Reshaping an antibody against a SET domain

The surface this antibody Fv covers on its target, a SET domain-containing protein, is a patchwork of short helices, strands and loops, with aromatic side chains set among polar and charged ones. Every structure and outcome described here comes from computation, not measurement.

Target sequence: MDLHPPKKIKICEIKDKGRGVISTENIAQGEIIETCPLIILGEQDSQFIGEKSDTLRHYHLYQQKFNRNCIMLGYASLYNHSFEPNSDIEYENDPKAKILIFRAIKDIGVGEEITWDYNFDNNIVEFMPANQNE

Starting design: VH: DVKLVESGGGLVKPGGSLKLSCAASGFKVKHYQMSWVRQTPEKRLEWVAIISSRNNEKYYSDSVKGRFTISRDNAKNTLYLQMSSLKSEDTAMYYCTRGDIIQGREPGRSYWGQGTSVTVSS VL: DIQMTQSPASLSASVGETVTITCRASGNIGFQLAWYQQKQGKSPQLLVYNVFFRADGVPSRFSGSGSGTQYSLKINSLQPEDFGSYYCQHTGINSWTFGGGTKLEIK

The predicted pose of the binder on its target:
Amino acid sequence: MDLHPPKKIKICEIKDKGRGVISTENIAQGEIIETCPLIILGEQDSQFIGEKSDTLRHYHLYQQKFNRNCIMLGYASLYNHSFEPNSDIEYENDPKAKILIFRAIKDIGVGEEITWDYNFDNNIVEFMPANQNE
Amino acid sequence: DVKLVESGGGLVKPGGSLKLSCAASGFKVKHYQMSWVRQTPEKRLEWVAIISSRNNEKYYSDSVKGRFTISRDNAKNTLYLQMSSLKSEDTAMYYCTRGDIIQGREPGRSYWGQGTSVTVSS
Amino acid sequence: DIQMTQSPASLSASVGETVTITCRASGNIGFQLAWYQQKQGKSPQLLVYNVFFRADGVPSRFSGSGSGTQYSLKINSLQPEDFGSYYCQHTGINSWTFGGGTKLEIK
């Protein structure tokens, strides 16, 4: 498994959204934007975030593939939401790999914000059901 | 303000048909997973059908598969449930629901309509 | 197919008490679990999602816990508005199922 740091993106202040991520070069449709290692959260950490955290609850995600809450390492925790996104997440082929891949689903120009649809896990996912390995 | 309003319920004989509607406002139905959930007279909650925002995939509970069809009209911002071959066990209050945005920077919320009553009786 | 077994079916308690409602899944569902409250004459409302996360506007006296196959909803210091019915739900898309419900009544 090869992990490559992203080279075509940077953090930027986005009007009315706080921090976001923009492209610094042209990114072609189908190109991998970023490969993100995951920190898989245990029960105590998930409980703390759900009950008490004001900040971390806005920067984590639930992933049905792993049936767990996760934090994405890299820039992708700062990508903002869009219902008309220019990127999408996908899983690595290895079912045990703890990474997410963000891929461009259309051409992205210099200065354009990287976005994805935060509704990903609410919408039927094509993945190995986690419960079938119990 | 997000709002879901169900209609089309009523009294119908076994074997009959009904089409339920759910008018949505405050959001676009195409952006969200939408579903129908019913509550029986015994107060049990049962999912009925789900339509995904992505690829418009449709899923049905075993109790209604082959008899019910979920659909949506994005231009009218309306969700539908076409029910046919109705049975007495289909008697329930039918709720339209919107799938929550439960990831990341969005707060978790639940949106259910008021329900529309369906009674299947001889 | 995942079945959700909720207990107790009925529970009587006084204002100020702490109560716990449990839900057992027939297989490992991880964090794919939500809790709903339904007051009489109203539609269900989300209380807790992904086991631990309170929905918007839900008071901190509500808390969820559990993993694997065993889950709980705890209500600290009951208030008059907390009486009603509670349902757990497995939120996996191919196995959306509800527990049988718990009616919480004033003692």
């Amino acid at each position: 498994m090869d992990l490559h740091p992203p080279k075509k993106i940077k953090i930027c202040e986005i009007k009315d959204k706080g921090r976001g991520v923009i492209s610094t070069e042209n990114i072609a449709q189908g190109e991998i934007i970023e490969t993100c290692p995951l920190i898989i959260l245990g029960e105590q950490d998930s409980q703390f975030i759900g009950e008490k955290s004001d900040t971390l609850r806005h920067y984590h995600l639930y992933q049905q593939k792993f049936n767990r809450n996760c934090i994405m390492l890299g820039y992708a925790s700062l990508y903002n939401h869009s219902f008309e996104p220019n990127s999408d997440i996908e899983y690595e082929n290895d079912p045990k790999a703890k990474i997410l891949i963000f891929r461009a689903i259309k051409d992205i120009g210099v200065g354009e914000e990287i976005t994805w649809d935060y509704n990903f896990d609410n919408n039927i996912v094509e993945f190995m059901p986690a419960n079938q390995n119990e | 303000d997000v709002k879901l309003v169900e209609s089309g319920g009523g009294l119908v004989k076994p074997g009959g048909s009904l089409k339920l509607s759910c008018a949505a406002s405050g959001f676009k139905v195409k952006h969200y997973q939408m579903s129908w959930v019913r509550q029986t007279p015994e107060k049990r909650l049962e999912w009925v059908a789900i339509i995904s925002s992505r690829n418009n995939e449709k899923y049905y509970s075993d109790s209604v598969k082959g008899r019910f069809t979920i659909s949506r009209d994005n231009a009218k911002n309306t969700l539908y449930l076409q029910m046919s071959s109705l049975k007495s066990e289909d008697t329930a209050m039918y709720y339209c629901t919107r799938g929550d945005i439960i990831q990341g920077r969005e707060p978790g919320r639940s949106y259910w309509g008021q329900g529309t009553s369906v009674t299947v009786s001889s | 197919d995942i079945q959700m077994t909720q207990s107790p079916a009925s529970l009587s308690a006084s204002v100020g008490e702490t109560v716990t409602i449990t839900c057992r899944a027939s297989g490992n569902i991880g964090f794919q679990l939500a809790w709903y409250q339904q007051k009489q004459g109203k539609s269900p409302q989300l209380l807790v999602y992904n086991v631990f996360f309170r929905a918007d506007g839900v008071p901190s006296r509500f808390s969820g816990s559990g993993s694997g196959t065993q889950y709980s909803l705890k209500i600290n210091s009951l208030q008059p508005e907390d009486f009603g019915s509670y349902y757990c739900q497995h939120t996996g898309i191919n196995s959306w199922t509800f527990g049988g419900g718990t009616k919480l009544e004033i003692k």

Binder residues are marked HC (heavy chain) or LC (light chain) and numbered sequentially along each; unmarked residues belong to the target. Initially, the HC CDR3 loop lies against the stretch from Tyr59 to Tyr62 and against Tyr118, while LC CDR2 covers the helix around Ser46. Each trial is compared with the best design so far, the working design.

What do LC Phe53→Met and LC Gly92→Pro do? The phenylalanine rests on Ile49, Gly50, Arg57, His60 and Asn69; the glycine has no lasting contact.

Result: The modelled interface is essentially unchanged, so the starting design stays. Methionine keeps all those partners but Asn69, suggesting that a flexible hydrophobic chain can replace the ring. Proline makes no stable contact.

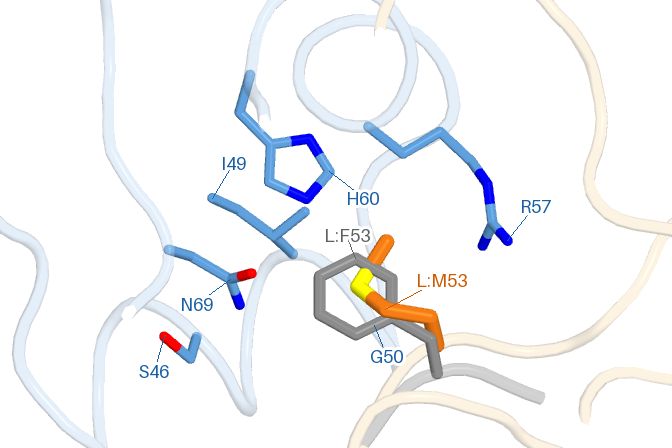
LC Phe53→Met near Ile49, Arg57 and His60, with the old side chain gray, the new one orange and target residues blue. Throughout, dashed lines are the polar contacts of just the one model drawn; a bond that most other predictions lack is treated as absent in the text.

How about HC Ser52→Lys with LC Phe52→Leu? The serine grazes Ile124, and the phenylalanine lies on Ser46 and Gln47.

Result: This is a poorer predicted binder and is dropped. Lysine reaches Asn122 and leucine keeps both helix contacts, while LC Phe31 loses Glu43. These changes offer no clear explanation.

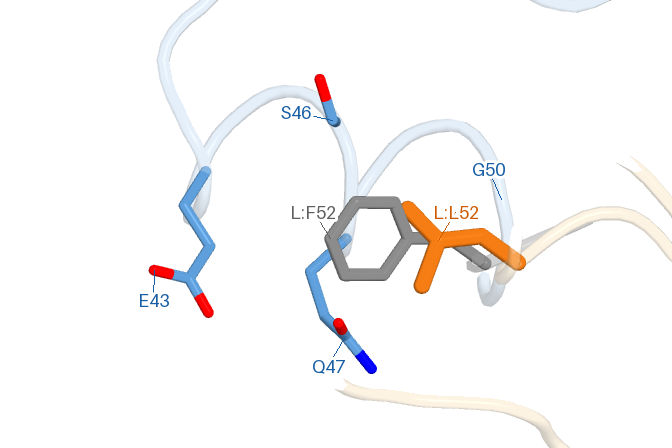
LC Phe52→Leu beside Ser46 and Gln47.

What happens with HC Gly104→Phe and HC Glu106→Met? The glycine shares a backbone hydrogen bond with His60, and the glutamate leans on Tyr118.

Result: The modelled interface improves, and both mutations enter the working design. Phenylalanine keeps the bond and nestles among His60, Leu61, Met72, Ser77, Trp116 and Tyr118; methionine meets His81 and Tyr118. Filling a largely hydrophobic pocket probably helps, though either mutation could contribute.

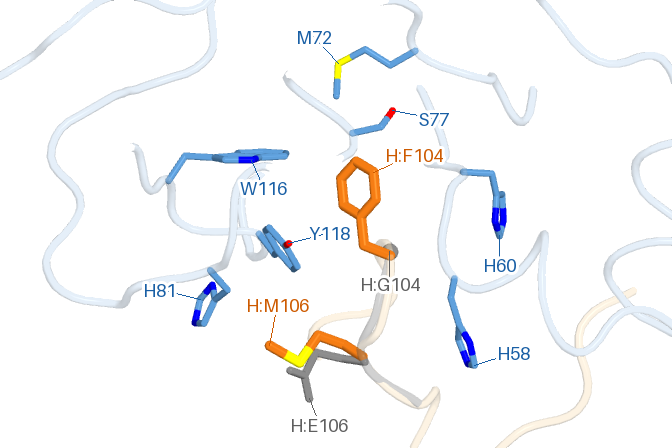
HC Gly104→Phe and HC Glu106→Met with Met72, His81, Trp116 and Tyr118.

Do HC Asn55→Arg and HC Gly99→Ala make a difference? The asparagine brushes Glu126, and the glycine has no regular partner.

Result: The pair gives a better predicted binder and is kept. Arginine only skims Asp121 and alanine makes no lasting contact, so the benefit may be indirect. Nearby, HC Arg105 gains a backbone hydrogen bond with His58, although HC Ile101 loses contacts.

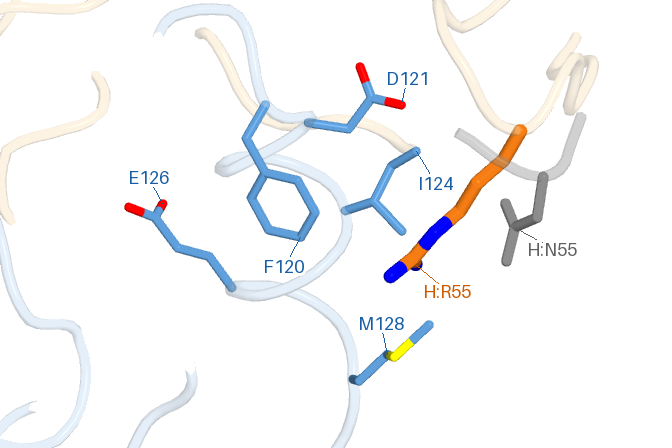
HC Asn55→Arg near Asp121 and Glu126.

What follows from LC Phe31→Tyr and LC Gln32→Thr? The phenylalanine touches Glu43, Tyr62 and Arg68, while the glutamine has no stable contact.

Result: Both are adopted, as the modelled interface improves. Tyrosine sits against Tyr62 and Asn69 with a backbone hydrogen bond to Tyr62, and threonine reaches Ile124. HC Gln103 also bonds to Asn69. The added hydrogen bonds may explain the gain.

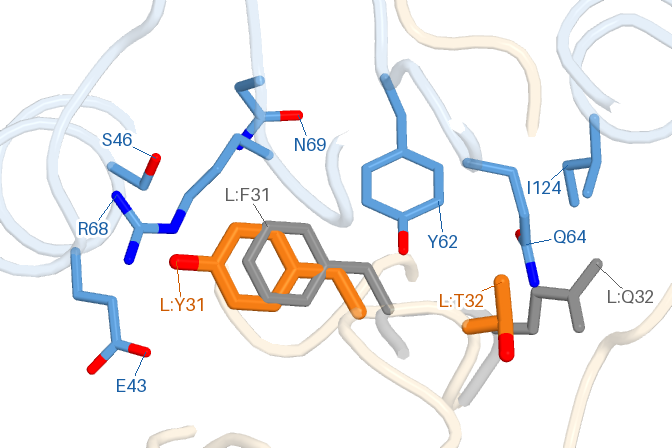
LC Phe31→Tyr and LC Gln32→Thr with Tyr62, Asn69 and Ile124.

How does the design respond to HC Ser52→Lys, HC Asp100→Gly and LC Thr32→Gln? The serine now grazes Asp121, the aspartate has no regular partner, and the threonine contacts Ile124.

Result: A better predicted binder emerges, in a shifted pose, and becomes the working design. Lysine settles against Asp121, plausibly helped by opposite charges. Glycine has no lasting contact, and the restored glutamine just brushes Tyr62 and Gln64. The same lysine appeared in the poorer second trial, so context seems to matter.

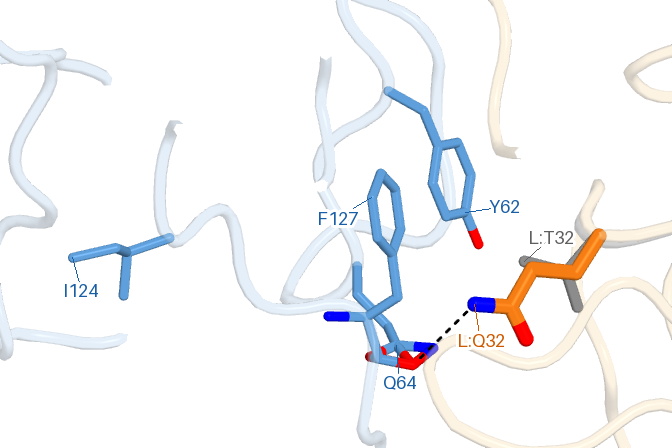
LC Thr32→Gln near Tyr62, Gln64 and Ile124.

What about HC Phe104→Glu with LC Phe53→Tyr? The HC ring occupies the pocket by Met72 and Trp116; the LC ring covers Ile49, Gly50, Arg57 and His60.

Result: The modelled interface deteriorates sharply, and neither is kept. The pose moves, with glutamate only skimming His58 and Tyr118. Tyrosine hydrogen-bonds to His60 but loses Ile49. The vacated pocket is the likelier cost, since burying a carboxylate is unfavorable.

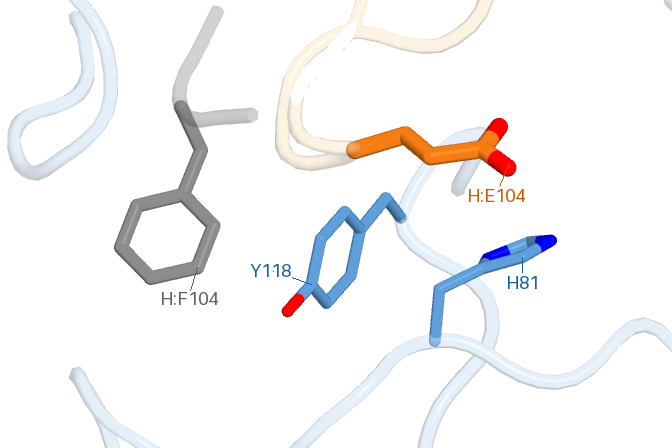
HC Phe104→Glu near His81 and Tyr118, with the old binder overlaid on the new pose.

How do HC Ile102→Leu, HC Phe104→Tyr and LC Arg54→Trp fare? The isoleucine brushes His60, the phenylalanine fills its pocket, and the arginine contacts Glu51 and hydrogen-bonds to its backbone.

Result: This much poorer predicted binder is set aside. In an altered pose, tyrosine bonds to the Ser77 and Tyr118 backbones but loses Met72, leucine makes only glancing contacts, and tryptophan gives up the Glu51 bond. HC Lys52 and HC Ser53 release Asp121. The hydroxyl may reseat the ring, but blame cannot be assigned among three mutations.

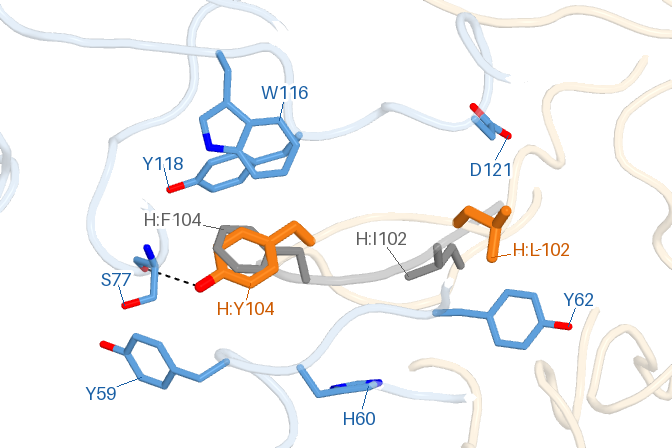
HC Phe104→Tyr and HC Ile102→Leu with Tyr62, Ser77, Trp116 and Tyr118.

What comes of HC Gln33→Lys and LC Asn50→Thr? The glutamine rests on Asp121, and the asparagine hydrogen-bonds to His60.

Result: The modelled interface deteriorates greatly, so the working design stands. The binder shifts, lysine meeting Asn122 and threonine Tyr62. Hydrogen bonds vanish at both His60 and, through HC Ser53, Asp121, which may account for the decline.

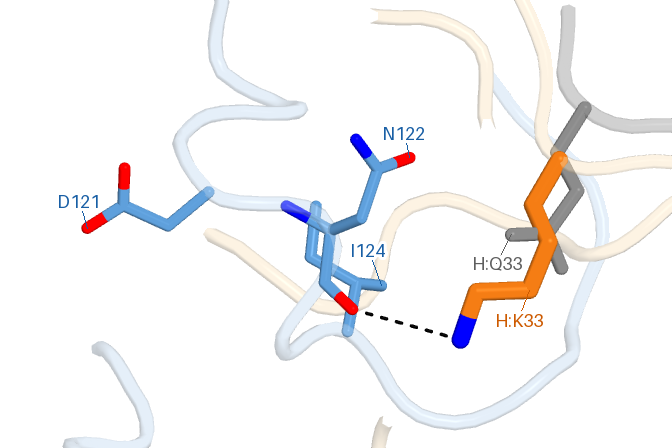
HC Gln33→Lys near Asp121 and Asn122.

What if HC Gln33→Glu accompanies HC Phe104→Lys? The original residues contact Asp121 and the pocket, respectively.

Result: The variant is a far poorer predicted binder and is discarded. With the pose shifted, glutamate sits close to Asp121, where like charges probably repel. Lysine bonds to Tyr118 and the Ser77 and Tyr79 backbones, but abandons Leu61, Met72 and Trp116.

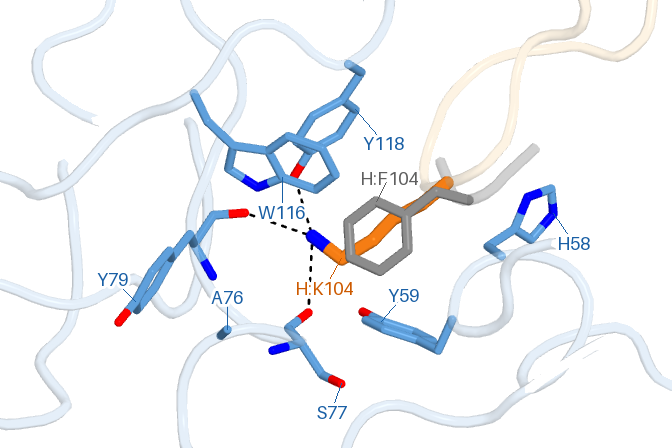
HC Phe104→Lys among Ser77, Tyr79, Trp116 and Tyr118.

What does reverting with HC Gly100→Asp and HC Met106→Glu do? The glycine has no stable contact, while the methionine lies on Tyr118 and Asn119.

Result: The modelled interface deteriorates, and the reversions are rejected. Neither acid holds a target contact, and HC Phe104 loses its backbone bond with His60. This loop seems better suited to uncharged residues at one or both positions.

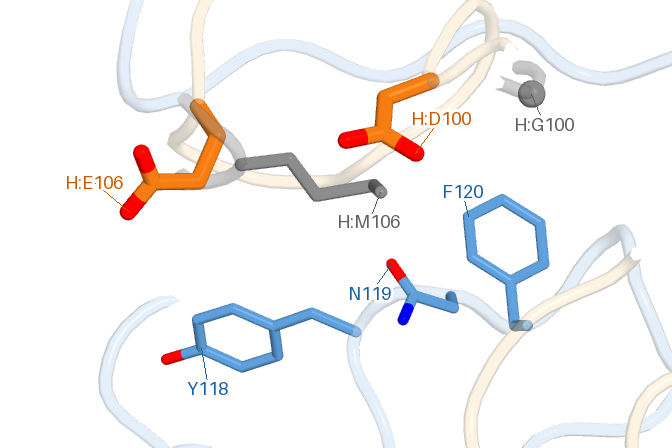
HC Met106→Glu near Tyr118 and Asn119.

Where do LC Tyr31→Thr and LC Phe52→Glu lead? The tyrosine touches Tyr62 and Asn69, the phenylalanine Ser46 and Gln47.

Result: They yield a much poorer predicted binder and go no further. Threonine retains only Tyr62, while glutamate keeps both partners and hydrogen-bonds to Ser46. That bond probably cannot repay the loss of two broad rings, and HC contacts with Asp121 slip too.

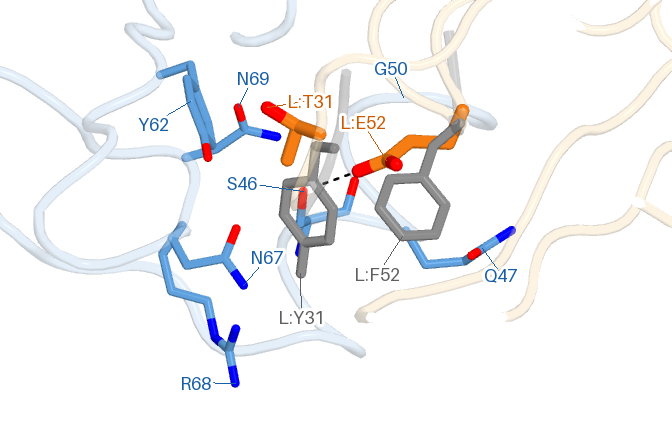
LC Phe52→Glu and LC Tyr31→Thr with Ser46, Gln47, Tyr62 and Asn69.

What is the effect of HC Arg105→Glu and LC Asn28→Met? The arginine lies against His58 and Tyr118, hydrogen-bonding to Tyr118 and the Ser77 and Tyr79 backbones. The asparagine grazes Asn67.

Result: The modelled interface deteriorates severely, and both are dropped. The pose changes, and neither newcomer keeps a contact. Glutamate cannot donate hydrogen bonds to backbone carbonyls as arginine can, a likely reason for the loss.

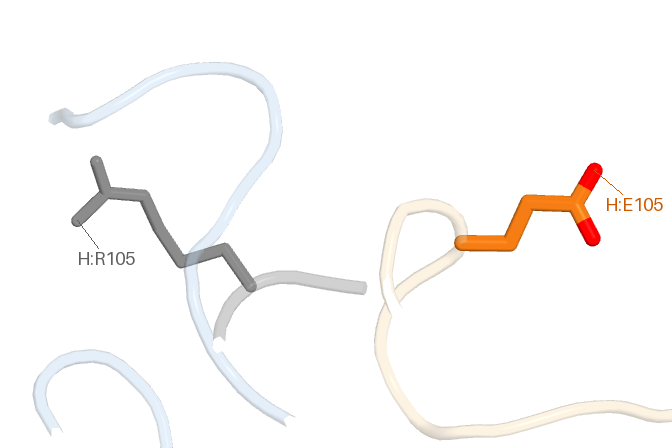
HC Arg105→Glu, with the old binder overlaid on the new pose and no target residue near enough to draw.

How about HC Lys52→Asn with HC Phe104→Lys? The existing lysine contacts Asp121, and the phenylalanine sits in the pocket.

Result: This far poorer predicted binder is not retained. In a shifted pose, asparagine meets Asn122 and HC Ser53 loses Asp121. The new lysine again bonds to the Ser77 and Tyr79 backbones but misses Met72 and Trp116, suggesting that polar bonds cannot replace the ring's packing.

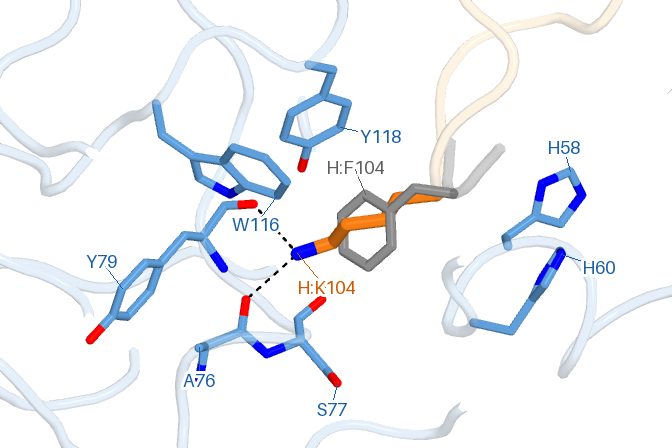
HC Phe104→Lys near Ser77, Tyr79 and Tyr118.

What do HC Arg105→Lys and LC Arg54→Gln change? The HC arginine bonds to Ser77, Tyr79 and Tyr118, the LC arginine to Glu51 and Arg57.

Result: The modelled interface holds level, leaving the working design in place. Lysine bonds to the His58 and Ser77 backbones and still touches Tyr118, so a long, positive donor appears sufficient. Glutamine loses Glu51 but keeps the backbone bond to Arg57. HC Lys52 trades Asp121 for Asn122.

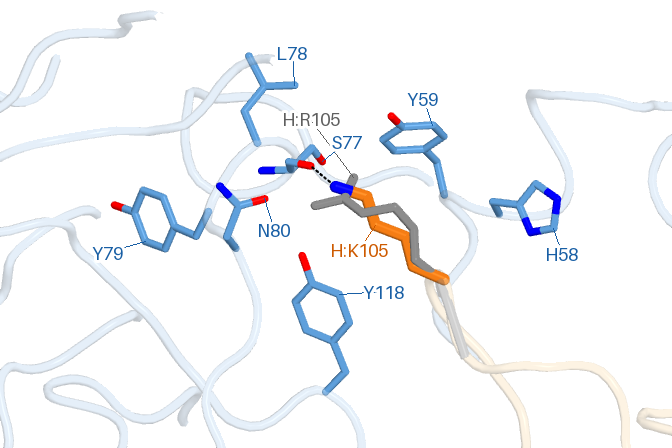
HC Arg105→Lys with His58, Ser77, Tyr79 and Tyr118.

The best design overall comes from the sixth trial. It is a far better predicted binder than the start, with a confidently modelled interface. It carries HC Ser52→Lys, HC Asn55→Arg, HC Gly99→Ala, HC Asp100→Gly, HC Gly104→Phe, HC Glu106→Met and LC Phe31→Tyr.

Final design: VH: DVKLVESGGGLVKPGGSLKLSCAASGFKVKHYQMSWVRQTPEKRLEWVAIIKSRRNEKYYSDSVKGRFTISRDNAKNTLYLQMSSLKSEDTAMYYCTRAGIIQFRMPGRSYWGQGTSVTVSS VL: DIQMTQSPASLSASVGETVTITCRASGNIGYQLAWYQQKQGKSPQLLVYNVFFRADGVPSRFSGSGSGTQYSLKINSLQPEDFGSYYCQHTGINSWTFGGGTKLEIK

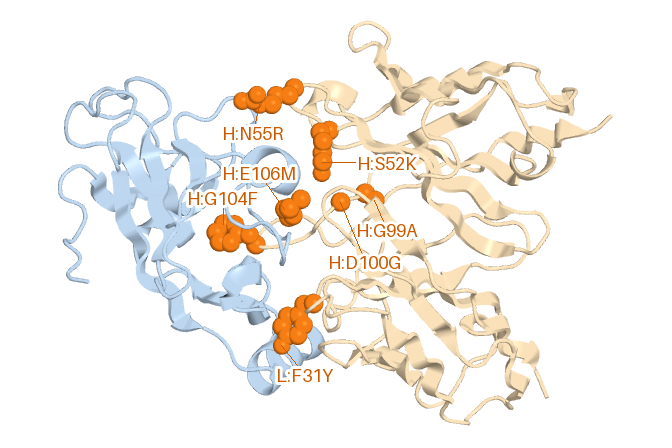
The final complex, with the target pale blue, the binder pale orange and side chains that differ from the start as orange spheres.

So what does this target want? Mutations always came in groups, so single-position preferences are inferences. The predictions favor phenylalanine at HC 104, in the pocket lined by Leu61, Met72, Trp116 and Tyr118. Beside it, they favor arginine or lysine at HC 105 to bond to the Ser77 backbone, and methionine at HC 106 against Tyr118. Around Asp121 and Asn122, they favor HC Gln33, HC Lys52 and HC Ser53. On the other chain, they favor rings at LC 31 and LC 52, phenylalanine or methionine at LC 53, and LC Asn50 bonded to His60. They argue against charge, and possibly even a hydroxyl, at HC 104, and against acidic side chains at HC 105, at HC 106 or facing Asp121.